Nanobody variants against a Treponema DUF2442 protein

The surface that this nanobody covers on its target, a DUF2442 domain-containing protein from Treponema, is a patch of beta strands with neighbouring loops and the C-terminal tail. Methionines, tyrosines and aliphatic side chains lie there among charged residues, and exposed backbone offers hydrogen bond partners. All structures and outcomes here are computed predictions based on a model's scoring of the interface, not measurements.

Target sequence: MHEKNGIVYSDNPEPMLTVLEIKHMYSGVYMVKFSNDQIRLFDSTILKGEVFEPLSRPEIYENPMLKYGIVTWNNGQIDCSPEYMYKNSYEYNKSEIVVA

Starting nanobody: EVQLVESGGGLVQPGGSLRLSCAASGRPLRIILDAWYRQAPGKGRELVAGIIFNGPTHYADSVKGRFTISRDNAKNTLYLQMNSLRPEDTAVYYCAAFVFDDSFGDNTLSNIYFYWGQGTLVTVSS

Predicted complex (target, then binder):
Amino acid sequence: MHEKNGIVYSDNPEPMLTVLEIKHMYSGVYMVKFSNDQIRLFDSTILKGEVFEPLSRPEIYENPMLKYGIVTWNNGQIDCSPEYMYKNSYEYNKSEIVVA
Amino acid sequence: EVQLVESGGGLVQPGGSLRLSCAASGRPLRIILDAWYRQAPGKGRELVAGIIFNGPTHYADSVKGRFTISRDNAKNTLYLQMNSLRPEDTAVYYCAAFVFDDSFGDNTLSNIYFYWGQGTLVTVSS
């Protein structure tokens, strides 16, 4: 890490984004924690193409796995890069509910 | 203890409409109301609708075009507008939420719990 004029510059690009945790919510929608500590929502139904066709099945979309920080399904036959997931993810509502 | 309180159920004739509401009560925890489920007599619980904050909605095929999920973020209240009701929509309807329990100081998905309420009965009958 190098700093110039108050701006931090890395001799290397920022570390590649990875997925630290994933949890299935419903119907192929996931809660995903990324290496930048953000938790976001990813809708896998946007994944198109023949390779992703098995994700239409509950036994596949309900069972995500992590391999070296990359989300996989179907014993590693399907994957989705962390950068793609993040770019296409949604912020969840962060408001706290304070109840009496 | 967190409680989800559904309201708006009742008896309605086929073709009628109902609006279900859901609010949370309990400890001051982060609660994300995000889905409606239903369970008809003798059947398993099924997803009816889900909503991602500022994102897409999802519906069971059997309710598409008739039901609308929405959320009032200012009131932290989840709604299900049910139109063109049919007898097969008869069920107990449950709202669902994810609750973040960060009392352990970890920002981890294992500290996120799924809750649903006691339900509200919707009966569609002549």

Residues are numbered sequentially along each chain, without an antibody scheme. Of the binder's three loops, CDR1 lies along the target's tail, CDR2 sits by target Leu41, Asp43 and Tyr90, and CDR3 covers the strands around target Glu21, Met31 and Lys33. Each variant is made from the baseline, the best design so far, and compared with it.

Gly26Glu in CDR1 and Gly55Asp in CDR2 give a variant that is far inferior by the score. Binder Gly26 only grazes target Val99 and Ala100, and Gly55 grazes target Tyr90. The variant cannot be placed confidently, so there are no new contacts to read. Added charge or lost backbone freedom could be responsible.

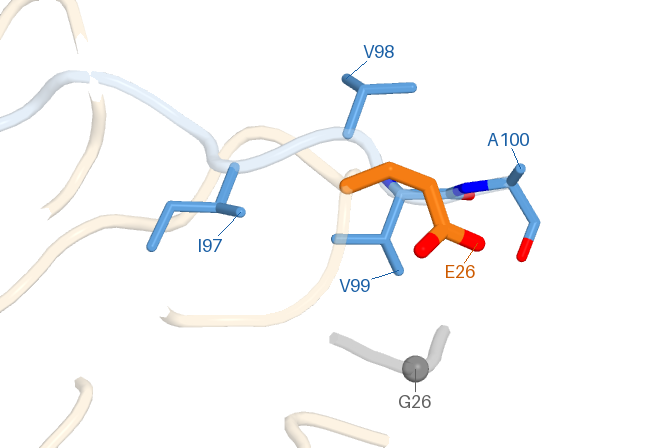
Gly26Glu laid onto the earlier pose, with the old residue in gray, the new in orange and target Ile97 to Ala100 in blue. Each close-up shows one of several predicted models, with close polar atoms joined by dashes; the text counts only contacts that most of the models share.

Combining Arg30Leu, Ile52Gln, Phe98Leu and Thr108Ser also proves far inferior, with no reliable pose. In the baseline, these binder positions respectively meet target Lys94, the Val29, Leu41 and Tyr90 patch, Met25 and Met31, and Glu21. A polar glutamine plausibly suits that hydrophobic patch poorly, but its effect cannot be separated from the others.

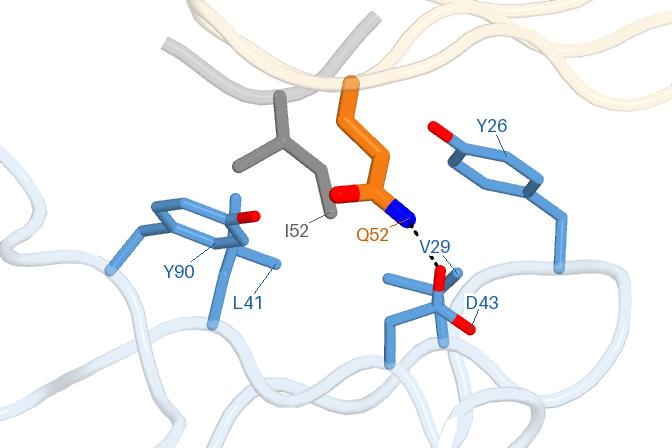
Ile52Gln with target Tyr26, Val29, Leu41, Asp43 and Tyr90.

With Pro28Leu, His58Tyr, Phe98Tyr and Ile112Val, the score is about unchanged. Leu28 in CDR1 gains packing against target Glu96 and Val99, while Tyr58 in CDR2 gives up histidine's hydrogen bond to target Asp43. In CDR3, Tyr98 loses target Met31 and Val112 loses a backbone hydrogen bond to target Lys23. Gains and losses may cancel, and the baseline stays.

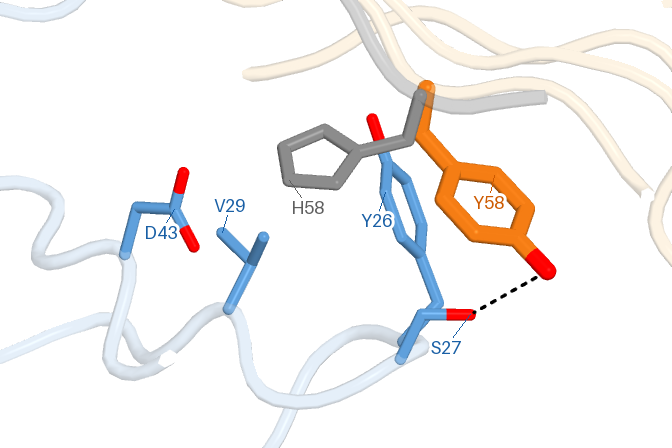
His58Tyr with target Tyr26, Ser27, Val29 and Asp43.

The variant carrying Ile31Val in CDR1 and Asn107Gly in CDR3 scores about level with the baseline. The shorter valine still reaches target Ile97. Glycine keeps the backbone hydrogen bond to target Lys33, which needs no side chain, but loses asparagine's bond to the backbone of target Asp37. Neither mutation is kept.

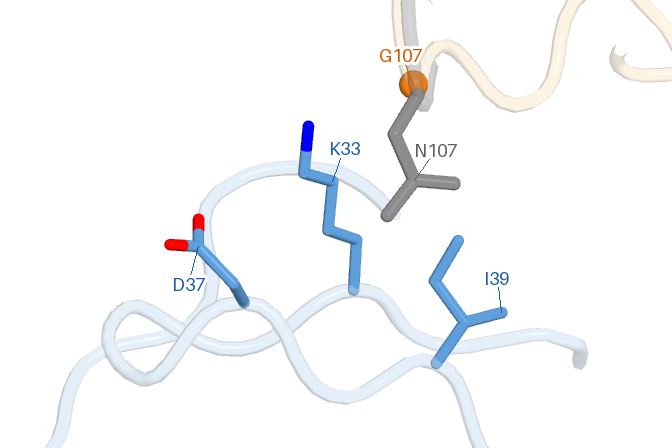
Asn107Gly with target Lys33, Asp37 and Ile39.

Asn107Leu alone makes no appreciable difference to the score. Both hydrogen bonds disappear, and leucine only brushes target Lys33, Ile39 and Tyr92. New CDR1 packing, including binder Arg30 against target Tyr92, may compensate. The starting design remains the baseline.

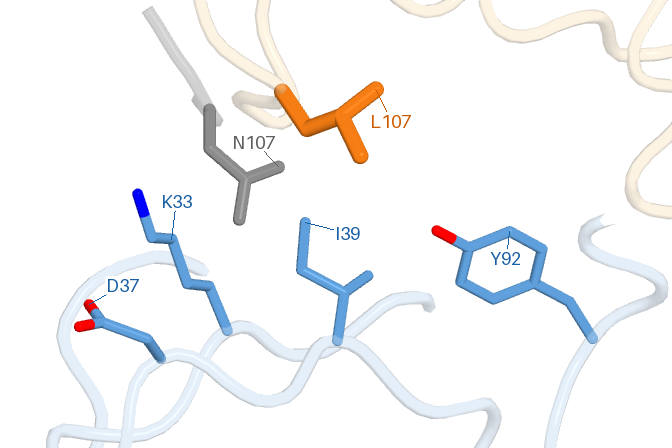
Asn107Leu with target Lys33, Asp37, Ile39 and Tyr92.

Ile52Ala, Phe98Tyr, Asn107Leu and Thr108Ser together are inferior by the score. The three CDR3 replacements stay engaged: Tyr98 with target Met25 and Met31, Leu107 with target Lys33, Ile39 and Lys94, and Ser108 with target Glu21. Alanine, however, loses isoleucine's packing on the patch under CDR2, making it the likeliest cause, though it is not tested alone.

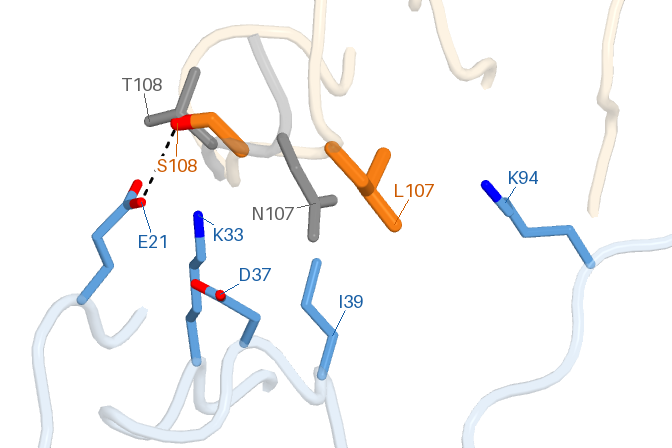
Asn107Leu and Thr108Ser with target Glu21, Lys33, Asp37, Ile39 and Lys94.

Leu29Phe in CDR1 roughly ties with the baseline and is not kept. The backbone hydrogen bond to target Ile97 gives way to glancing contact along the tail, while binder Asp34 gains packing on target Tyr26. This design appears able to spare that bond.

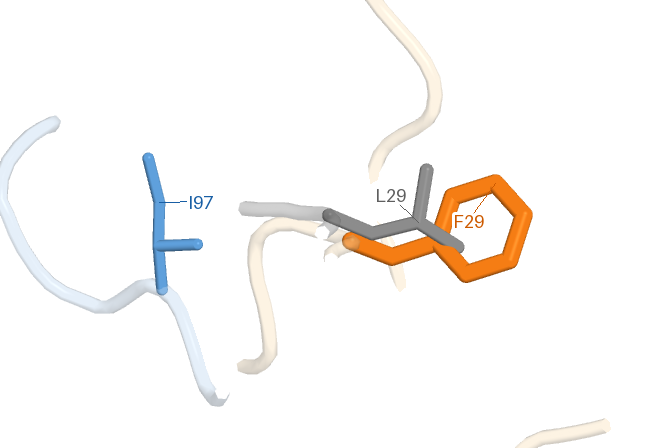
Leu29Phe with target Ile97.

Pairing Leu29His in CDR1 with Phe53Asn in CDR2 yields a variant that is superior by the score. The contacts do not explain why. His29 loses the backbone bond to target Ile97, and Asn53 trades packing on target Tyr92 and Asn93 for faint contact with Tyr90 and Asn93, although binder Arg30 now rests against target Tyr92. Both mutations enter the baseline.

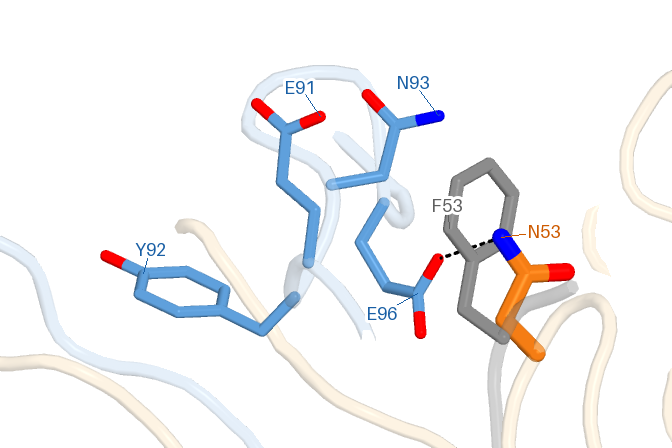
Phe53Asn with target Glu91, Tyr92, Asn93 and Glu96.

Val99Leu in the binder's CDR3 scores as inferior to this new baseline. Neither side chain makes steady contact with the target, yet binder Pro56 loses its packing on target Asp43. The effect may be indirect, through the way the loops sit against each other.

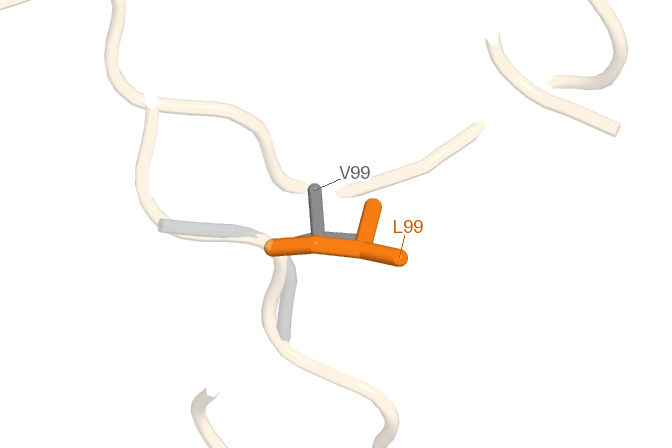
Val99Leu in the binder, with no target residue near enough to draw.

Introducing Gly26Phe and Ile31Phe in CDR1 with Asn54Phe and Gly55Phe in CDR2 gives an inferior score. None of the rings finds firm packing on the target. Position 31 loses its hold on target Ile97, and binder Pro56 and His58 lose their contacts with target Asp43. Hydrophobic bulk seems to offer little without a surface that fits it.

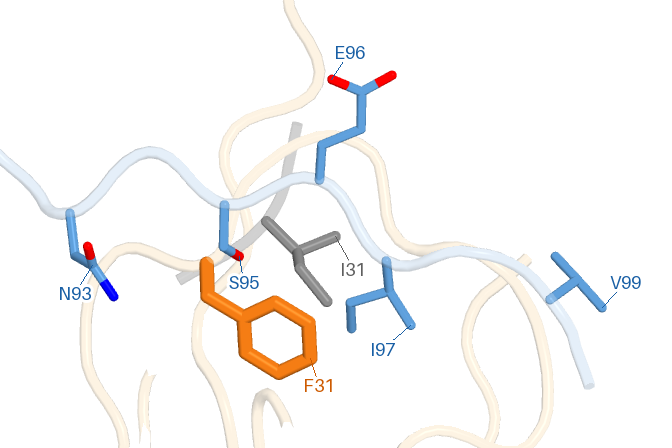
Ile31Phe with target Asn93, Ser95, Glu96, Ile97 and Val99.

His29Phe with Ile52Met is far inferior by the score. Phe29, like the histidine, only skims the tail, and Met52 meets the same target residues as isoleucine: Val29, Leu41 and Tyr90. Nearby, though, binder Ile51 loses its backbone hydrogen bond to target Tyr26, and Pro56 leaves target Asp43. The longer, unbranched methionine may shift CDR2, but the loss of His29 could also contribute.

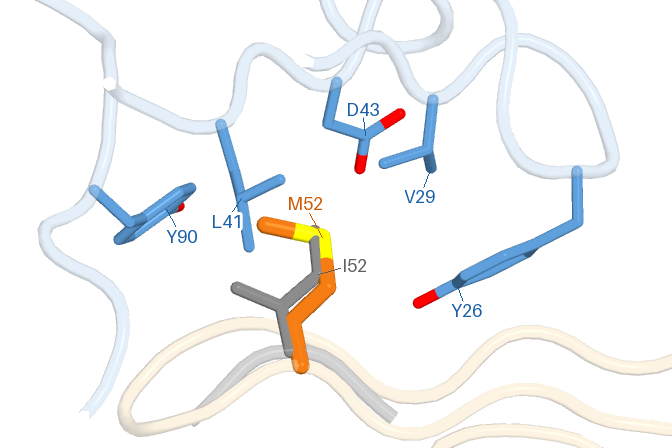
Ile52Met with target Tyr26, Val29, Leu41, Asp43 and Tyr90.

The single CDR1 mutation Leu33Val comes out inferior. Leucine has no steady target contact in the baseline, whereas valine packs against target Tyr26 and Leu41, so the contacts do not account for the result. An added contact need not mean a better design.

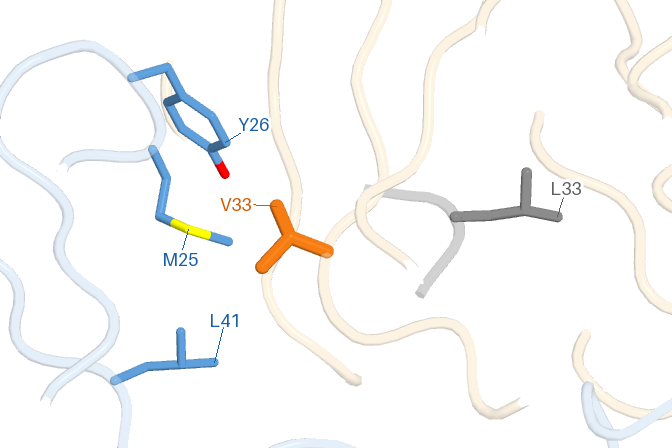
Leu33Val with target Met25, Tyr26 and Leu41, the old binder laid onto the new pose.

When Leu33Val is joined by Pro28Ile, Ile32Val and Phe98Tyr, the variant is again inferior by the score. Ile28 reaches target Ile97, Val32 adds target Met31 and Leu41, Val33 meets target Met25, Tyr26 and Leu41, and Tyr98 hydrogen bonds to the backbone of target Met25 while leaving Met31. These gains leave the outcome unexplained, though Leu33Val is already unfavorable alone.

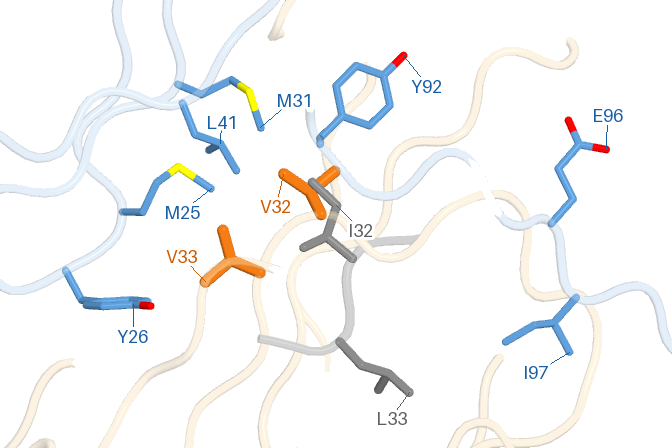
Ile32Val and Leu33Val with target residues including Met25, Tyr26, Met31, Leu41 and Tyr92.

Asn107Gly, now by itself, is inferior to the baseline. Glycine retains the backbone bond to target Lys33 but loses the bond to Asp37 and packing on Ile39, and neighbouring binder Thr108 loses its hydrogen bond to target Glu21. The same mutation is tolerated alongside Ile31Val in the starting design, so its cost appears to depend on the surrounding sequence.

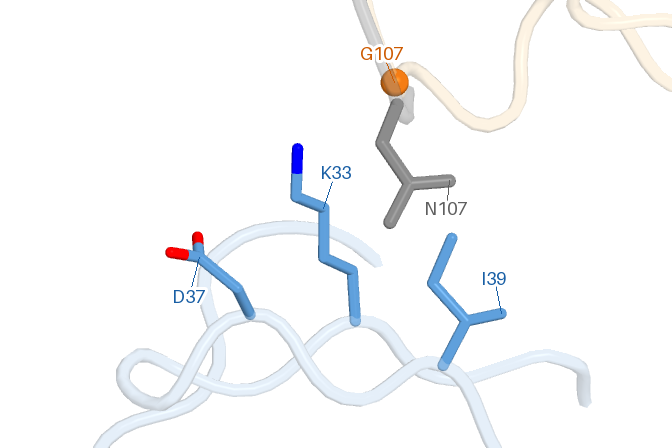
Asn107Gly beside target Lys33, Asp37 and Ile39.

Ile32Glu in CDR1 produces an inferior score. Glutamate still lies against target Tyr92, as isoleucine does, but binder Arg30 no longer packs on that ring. A carboxylate is costly to remove from water and probably suits this aromatic surface less well.

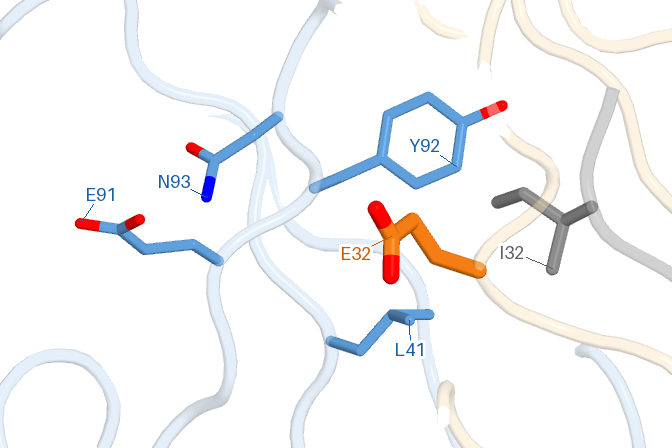
Ile32Glu with target Leu41, Glu91, Tyr92 and Asn93, the old binder laid onto the new pose.

The adjacent CDR2 mutations Gly55Phe and Pro56Tyr are inferior by the score. Tyr56 keeps proline's packing on target Tyr90 and hydrogen bonds to target Asp43, but Phe55 finds no steady partner, and binder Ile52 loses contact with target Tyr90. Two large rings may distort the turn, particularly where one replaces a flexible glycine.

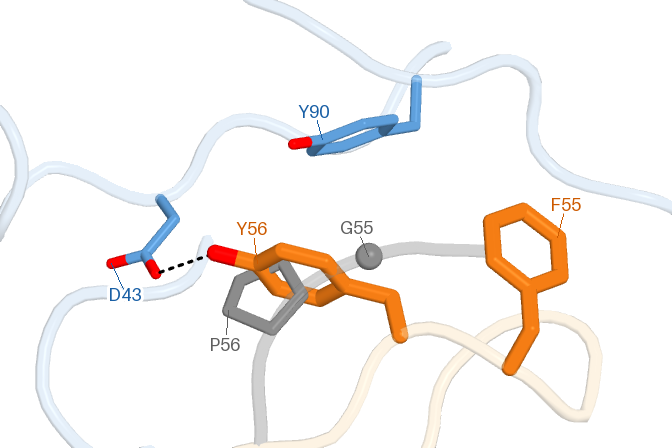
Pro56Tyr and Gly55Phe with target Asp43 and Tyr90.

A variant with His29Leu, Ile31Leu, Asn53Phe and Phe100Tyr is superior by the score and becomes the baseline. Leu29 and Phe53 restore the starting residues, regaining the backbone bond to target Ile97 and packing on target Asn93, respectively. Leu31 keeps target Ile97 and adds packing on Val99 and a backbone bond to Asn93. In CDR3, Tyr100 reaches target Ile39 as well as Tyr92. A closer fit between CDR1 and the tail is a plausible reason, but no single mutation can take the credit.

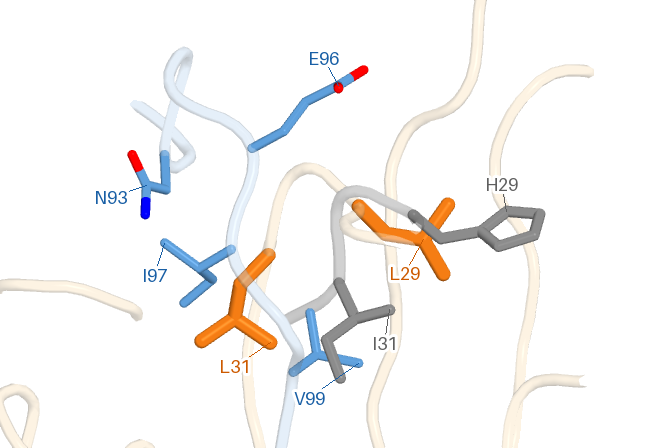
Ile31Leu and His29Leu with target Asn93, Glu96, Ile97 and Val99, the old binder laid onto the new pose.

Phe104Leu in CDR3 is inferior to that baseline. Neither residue touches the target steadily, but binder Ala24 loses its packing on the tip of the tail, target Val98 to Ala100. The phenylalanine may support the binder's shape from outside the interface.

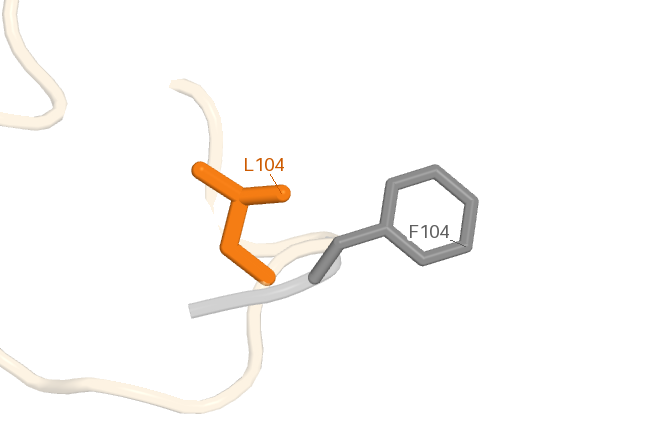
Phe104Leu, with no target residue near enough to draw.

Pro56Asn in CDR2 is far superior by the score and is carried forward. Proline packs against target Tyr90, whereas asparagine hydrogen bonds to it. CDR1 also settles differently: binder Leu29 pairs its backbone with target Val99, and the Leu31 backbone bonds to target Ile97 and Tyr92, while binder Ala24 and Pro28 give up some tail packing. The gain belongs to this one mutation, though it may arise from the new polar contact, release of proline's backbone constraint, the rearranged tail, or all three.

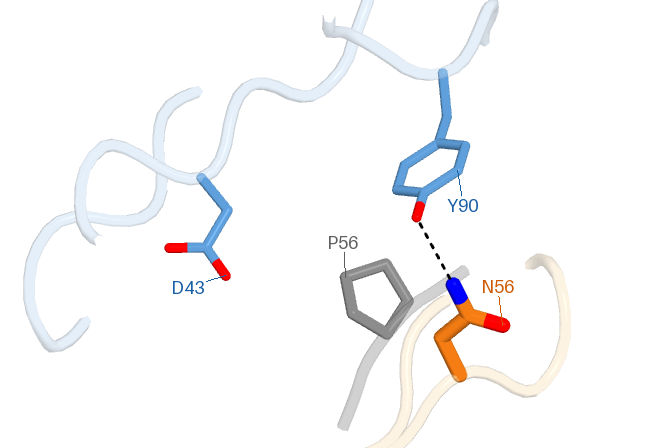
Pro56Asn with target Asp43 and Tyr90.

This variant is the best overall, far superior to the start by the score and with a confidently predicted interface. It differs from the start by Ile31Leu, Pro56Asn and Phe100Tyr.

Final nanobody: EVQLVESGGGLVQPGGSLRLSCAASGRPLRLILDAWYRQAPGKGRELVAGIIFNGNTHYADSVKGRFTISRDNAKNTLYLQMNSLRPEDTAVYYCAAFVYDDSFGDNTLSNIYFYWGQGTLVTVSS

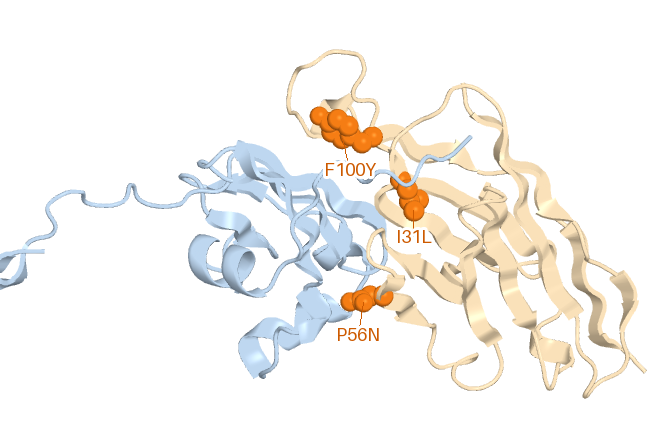
The final complex, with the target in pale blue, the binder in pale orange and side chains that differ from the start as orange spheres.

The predictions favor a binder that covers the target's hydrophobic strands while pairing backbone to backbone with its tail. In CDR1, Leu29 and Leu31 make that pairing, with Leu31 also packed against target Ile97 and Val99, and aliphatic Ile32 and Leu33 cover target Met31, Tyr92, Met25 and Tyr26. In CDR2, the favored arrangement is branched Ile52 and aromatic Phe53 against target Leu41 and Tyr90, plus the best-supported single choice, an asparagine at 56 that hydrogen bonds to Tyr90. In CDR3, aromatic Phe98 and Tyr100 meet target Met25 and Tyr92, while polar Asn107 and Thr108 bond to target Asp37, Lys94 and Glu21. Binder Leu109 and Ile112 lie across the strands, with Leu109 contacting them broadly, although no variant tests it.

The predictions disfavor glutamate at binder position 32, valine at 33, and leucine at 99 or 104, even where the original residue makes no steady contact, and glycine at 107 is unfavorable in one of two settings. They also caution against replacing Ile52 or putting acidic or bulky residues in place of Gly26 and Gly55, though that evidence comes only from combined mutations.